# Side-chain swaps in a minibinder against a DUF177 domain-containing protein

The target is a DUF177 domain-containing protein from Bacillota, possibly a single domain of it.

Target sequence: MIIIISFKQEVRKLKIYLADLKDEQGNYINYHFLIKPGSIKIENENFSFKDSITLYVSASYTGRALNLKGYFKTKIELSCSRCLNSFIYLLESDFQEKFQHISSESEKEPFHEDFFRGEAFNLAGILRENIILALPLKPVCSSNCKGLCPVCGQNLNTAKCNCEVLNVDPRLEGLKKLLEK

Starting binder sequence: DLDELNRIIRILKRILRTLREMIKELKKQGGEAKEIREILEEIYEIIKKIFDELKKIREELEAAQQ

In silico complex, binder last:
Amino acid sequence: MIIIISFKQEVRKLKIYLADLKDEQGNYINYHFLIKPGSIKIENENFSFKDSITLYVSASYTGRALNLKGYFKTKIELSCSRCLNSFIYLLESDFQEKFQHISSESEKEPFHEDFFRGEAFNLAGILRENIILALPLKPVCSSNCKGLCPVCGQNLNTAKCNCEVLNVDPRLEGLKKLLEK
Amino acid sequence: DLDELNRIIRILKRILRTLREMIKELKKQGGEAKEIREILEEIYEIIKKIFDELKKIREELEAAQQ
């Protein structure tokens, strides 16, 4: 069992070298990266990193395929979709990926398989993708968040208001129940 | 079959990424697209739950096979 530890890496330097994996004859190598959050760019997502990104990767190379098992964790700041308050969220996920190694200049790209070329595999792309997949689509600060009053905007978690809620059309109420199932 | 499970997980991952991009594009369009966007958000959440459960099943199968 070989463990490679790399600290405070720029995301562009997150590389696994096939020579190291080939020397292990199909055995897994464990990698441990600590990544500077400012070095990873994730566009069109509303959050900010509040901690370094810890990335563990176990990788093997056999049968012209790279097998990856990974886990990352970090802390991010999100805005609650119900009350709009900022909160700290522990963002973590595991992932498993397999990439076919295309080694010849004339080899056709596989249509239904993930692939890579060259003698090193850059982890930045799959890290970015798995961070995006781990992001909640509608973040909430608490499962019990009461949100904002639709009339006055009062944060109902901190106070109550005296606003009267208009009657809901019965047909709309039935639709709402179907969506909650 | 572990190979088939891995293929299904890969497909769901691609679907989730496509849905997320579609939802972002609809947010840029605003009001008229809101109803469609909310439907896609519900579909995303359902598929995400399935994806997460299949990953757990994969881990259990791999552990059983050593």

Every structure and binding outcome described here comes from computation, not from measurement.

## Step 1: E41N

With E41N, in its second helix, the binder is predicted to bind more weakly. E41 lies against the target's loop residues L137 and K138 and forms a salt bridge with K138. The shorter, neutral asparagine makes no lasting contact. The pose also shifts, so that the binder's K24 loses its salt bridge to target E45 while its R14 and K48 find new contacts. Glutamate's reach and charge probably help hold the binder in place, and E41 stays.

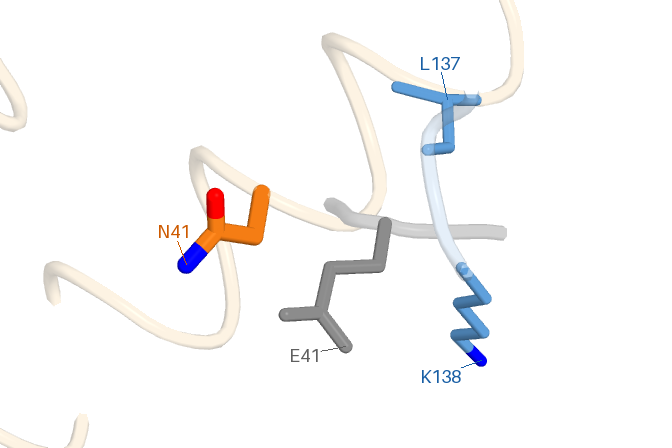
Binder swap E41N beside target L137 and K138, with the old side chain in gray, the new one in orange and target residues in blue. The close-ups each come from a single predicted structure, whose polar contacts are dashed; only those that persist from model to model count as bonds in the text.

## Step 2: K13V and Y44F

Together, K13V and Y44F weaken predicted binding. In the binder's first helix, K13 forms a salt bridge with target E97 and rests on E129 and L133, whereas valine keeps only the L133 contact. In the second helix, F44 touches target L137 as the tyrosine does. The lost charge pair is a plausible cost, but this step cannot separate the two swaps. Neither is kept.

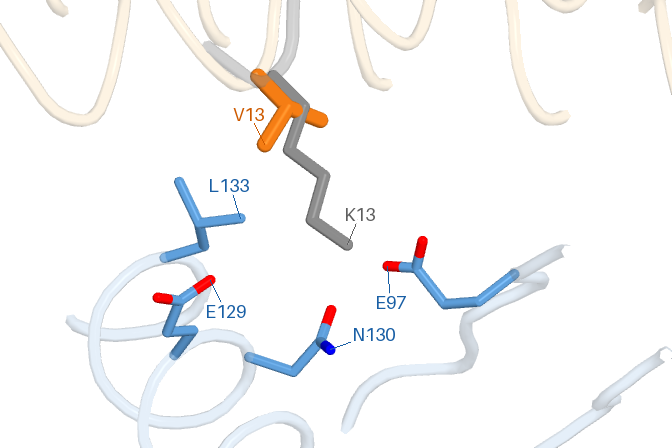
Binder swap K13V with target E97, E129, N130 and L133.

## Step 3: K13Y

The K13Y variant is predicted to bind far more weakly. Tyrosine hydrogen-bonds to target E129 and lies against N130 and L133, but the salt bridge to E97 is gone. Elsewhere the binder gains some contacts, while its E41 stops packing against target K138. A flexible, positive side chain seems to suit the space between E97 and E129 better than a neutral ring, and the working design retains K13.

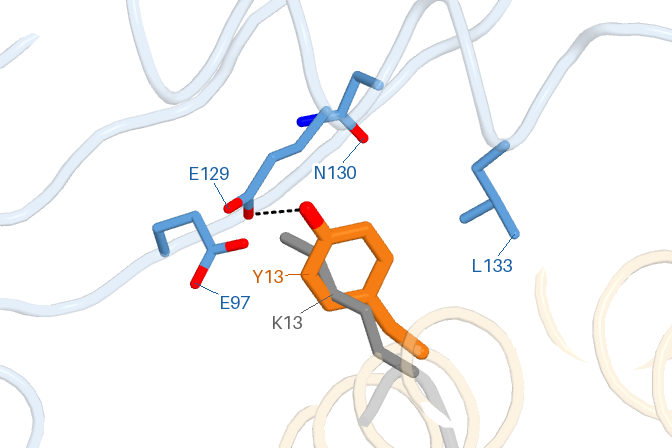
Binder swap K13Y with target E97, E129, N130 and L133.

## Step 4: R17S and K48M

Combining R17S with K48M leaves predicted binding about the same. R17, in the first helix, covers target E129 and L133 and pairs with the charge of E129; serine has no stable contact. On the second helix, methionine settles onto L133, which K48 only grazes. The binder's K13 also gains a hydrogen bond to target N130, and its K55 loses one to D94. The added hydrophobic contact may offset the loss of arginine, or both swaps may matter little. The pair is not adopted.

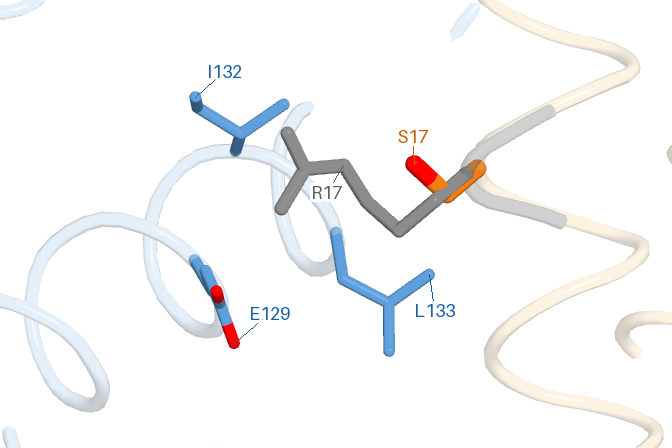
Binder swap R17S with target E129, I132 and L133.

## Step 5: Y44F

On its own, Y44F gives a binder expected to bind more weakly. Both rings rest on target L137, so the local contacts do not explain why removing the hydroxyl matters. Farther away, the binder's R20 loses its salt bridge to target E45 and gains a hydrogen bond to the I132 backbone. Y44 stays, and the result shows that the loss in step 2 cannot be assigned to K13V alone.

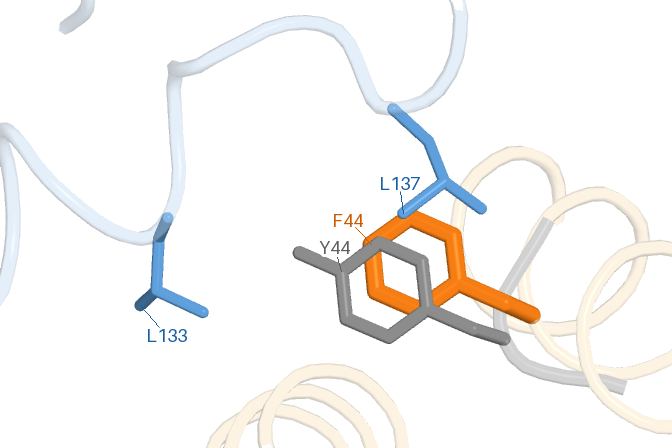
Binder swap Y44F with target L133 and L137.

## Step 6: E62Y

Weaker binding is predicted for E62Y, near the end of the second helix. The glutamate forms a salt bridge with target K69 and a hydrogen bond with the strand residue Q96. Tyrosine holds neither and finds no consistent replacement, which suggests that a bulky ring fits this polar site poorly. The swap is discarded.

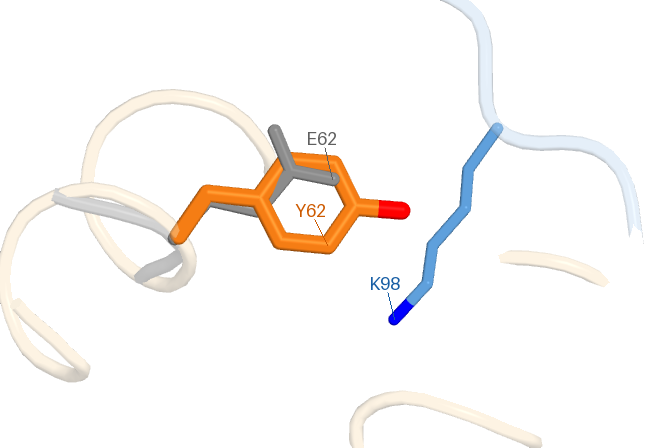
Binder swap E62Y near target K98, with the old binder laid onto the new pose.

## Step 7: R10N and E62D

R10N and E62D together make little difference to predicted binding. Position 10, in the first helix, is marginal either way: arginine brushes target H112 and D114, and asparagine brushes Q96 and E97. Aspartate at 62, one carbon shorter than glutamate, keeps the K69 salt bridge but not the Q96 hydrogen bond. Elsewhere, binder K13 and F51 gain contacts with target N130 and L133, while binder E21 nears the like-charged target E45. These effects may cancel, and the working design is unchanged.

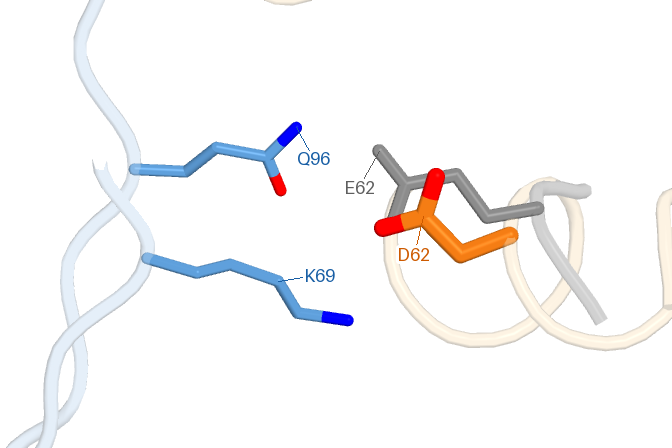
Binder swap E62D with target K69 and Q96.

## Step 8: K55I

After K55I, the binder is modelled as binding more weakly. From the second helix, K55 donates a hydrogen bond to the backbone of target D94. Isoleucine has no side-chain donor and makes no persistent contact, and the binder's E62 also loses its bond to Q96. The likely cost is a looser hold on this target strand, so K55 remains.

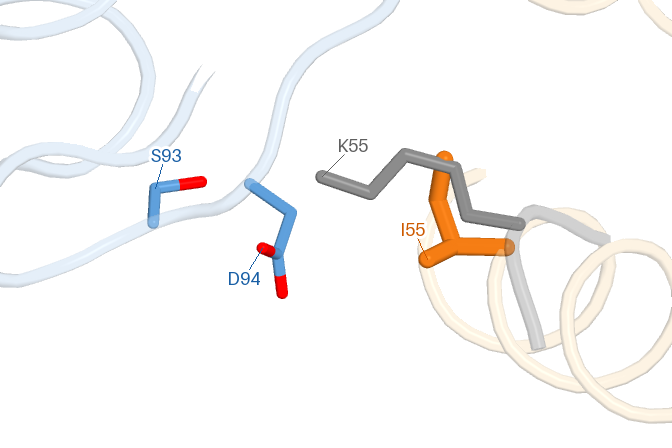
Binder swap K55I with target S93 and D94.

## Step 9: K13Y and R14D

The pair K13Y and R14D is predicted to bind far more weakly. In the working design, these first-helix neighbours form salt bridges with target E97 and D114, respectively. The variant cannot be placed reliably on the target, so its contacts are unknown. Aspartate might be repelled by D114, but K13Y alone already causes a large predicted loss. Both swaps are dropped.

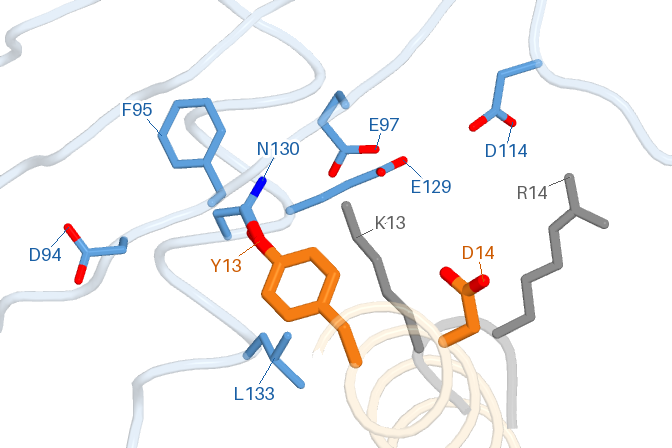
Binder swaps K13Y and R14D with target residues including E97, D114, E129 and L133.

## Step 10: K55Y

K55Y yields weaker predicted binding. The tyrosine lies along target D94, F95 and Q96 and hydrogen-bonds to the backbone of F95 and Q96, in place of lysine's bond to the D94 backbone. This broader contact does not account for the loss. Since isoleucine also fares worse, the positive charge near acidic D94 may be what counts, and lysine is retained.

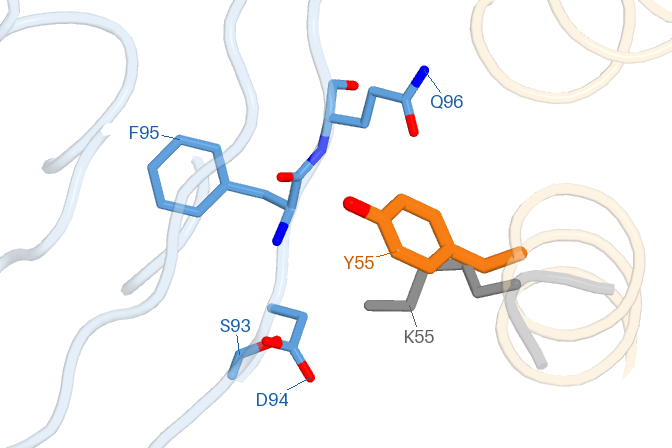
Binder swap K55Y with target S93, D94, F95 and Q96.

## Step 11: E62Q

With E62Q, the binder is predicted to bind more tightly. Glutamine matches glutamate in length and preserves the hydrogen bond to target Q96, while giving up the salt bridge to K69. That bridge therefore appears dispensable. One possible reason for the gain is that a neutral amide keeps the polar contact without adding negative charge to a binder facing a largely acidic surface. E62Q enters the working design.

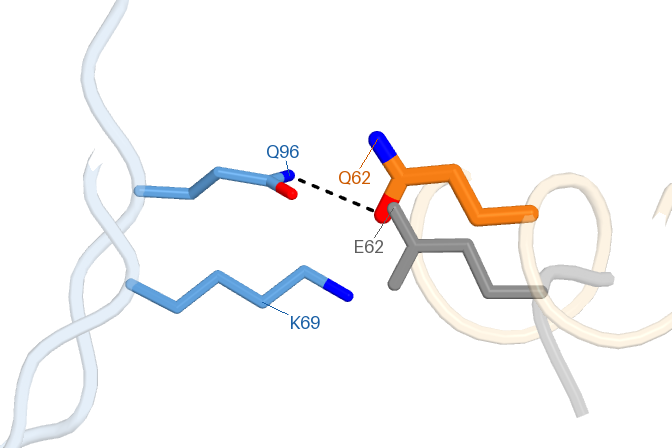
Binder swap E62Q with target K69 and Q96.

## Step 12: R14K and K24Q

Adding R14K and K24Q, both in the first helix, tightens predicted binding. In the working design that carries Q62, R14 no longer has a stable partner, and its lysine replacement only skims target D114. K24 packs against target N44, hydrogen-bonds to its backbone and forms a salt bridge with target E45, whereas glutamine simply hydrogen-bonds to E45. The contacts offer no clear reason for the gain, and neither swap is tested alone. Both are carried forward.

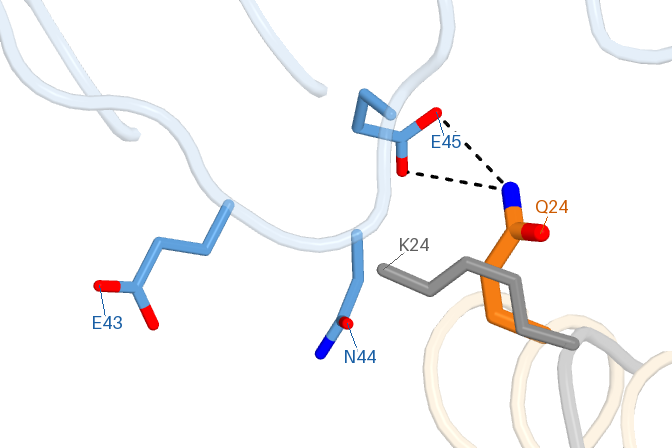
Binder swap K24Q with target E43, N44 and E45.

## Step 13: R17L and E59A

The design with R17L and E59A is expected to bind more tightly. R17 here lies on target E129 and I132, with a salt bridge to E129. Leucine covers both residues and L133 too, bringing a nonpolar side chain to a hydrophobic patch on the target helix, while the binder's K13 takes over the pairing with E129. In the second helix, alanine touches nothing consistently but removes the negative charge of E59 from beside target D94. Better packing, less repulsion or both could explain the gain, and both swaps join the working design.

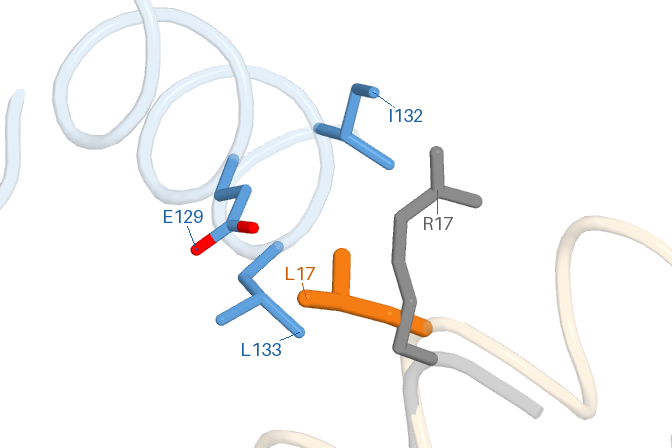
Binder swap R17L with target E129, I132 and L133.

## Step 14: L17F and R20L

Predicted binding becomes weaker with L17F and R20L. Phenylalanine touches the same target residues as L17. The greater contact change is one helical turn along, where R20 lies against target E45, I132, L135 and L137, forms a salt bridge with E45 and hydrogen-bonds to the backbone of L135 and P136. Leucine merely brushes I132 and L137. Binder K14, I23 and Q24 also lose contacts, although K48 and F51 gain some with target L133. Losing arginine is the likelier cause, but the swaps are not separated, and neither is kept.

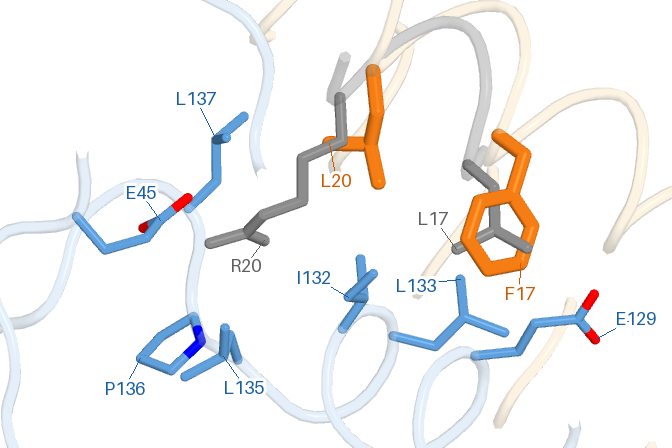
Binder swaps R20L and L17F with target E45, E129, I132, L133, L135, P136 and L137.

## Step 15: L17D

L17D is predicted to bind far more weakly. Leucine's packing against target E129, I132 and L133 disappears, and aspartate places a negative charge close to E129. Repulsion probably compounds the loss of hydrophobic contact, so L17 stays.

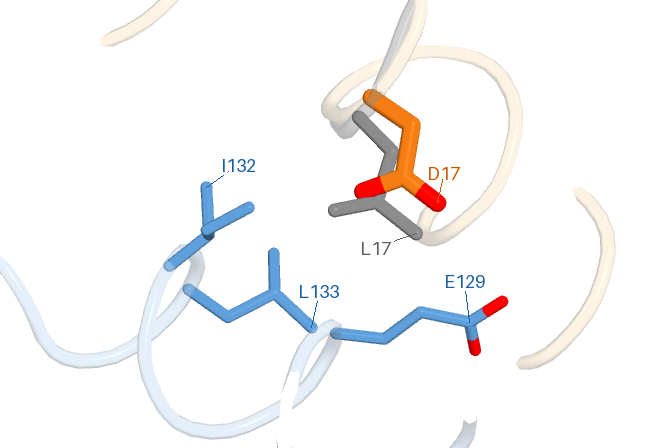
Binder swap L17D with target E129, I132 and L133.

## Step 16: L17N and K55H

Far weaker binding is predicted when L17N is combined with K55H. Asparagine only grazes target E129 and L133, leaving the patch without leucine's cover. Histidine rests on target D94 and hydrogen-bonds to it, but is mostly uncharged at neutral pH. The binder's K13 also trades its E129 salt bridge for a hydrogen bond to N130. Either swap could contribute to the loss, and both are set aside.

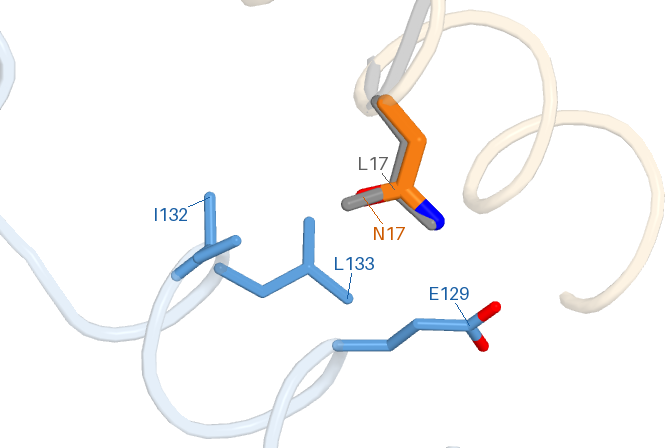
Binder swap L17N with target E129, I132 and L133.

## The final design

The best design is the one from step 13, carrying R14K, R17L, K24Q, E59A and E62Q. It has a confidently modelled interface and is predicted to bind far more tightly than the starting binder.

Final binder sequence: DLDELNRIIRILKKILLTLREMIQELKKQGGEAKEIREILEEIYEIIKKIFDELKKIRAELQAAQQ

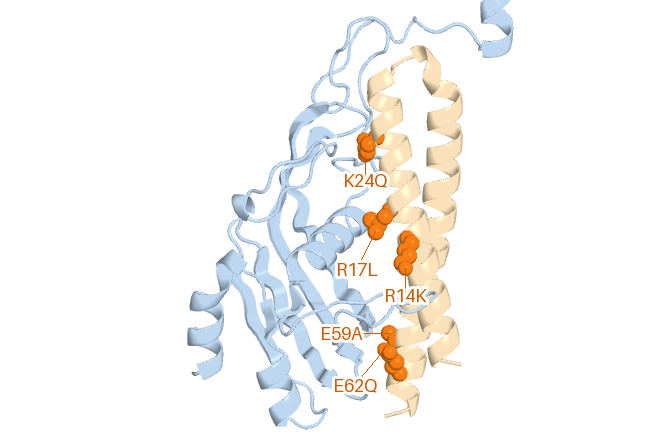
The final complex, with the target in pale blue, the binder in pale orange and the side chains that differ from the start as orange spheres.

## What the target wants from a binder

Against the target helix bearing E129, I132 and L133, the predictions favor leucine at binder position 17, flanked by long, positive side chains. K13 pairs with target E97 and E129, and R20 links target E45 to the backbone of L135 and P136. The evidence for L17 and R20 rests partly or wholly on paired swaps. Tyrosine at 13 and aspartate at 17 each bring a large predicted loss and are best avoided.

At the target loop containing L137 and K138, the predictions favor glutamate over asparagine at binder position 41 and tyrosine over phenylalanine at 44. Along the strand carrying D94 and Q96, they favor lysine at 55 and a neutral amide at 62, with tyrosine disfavored at both and isoleucine at 55. Lysine at 14, glutamine at 24 and alanine at 59 belong to favorable pairs, though their separate worth is unknown. Overall, the predictions favor covering the target's hydrophobic patch while keeping acidic binder side chains away from its E129 and, less certainly, its D94 and D114.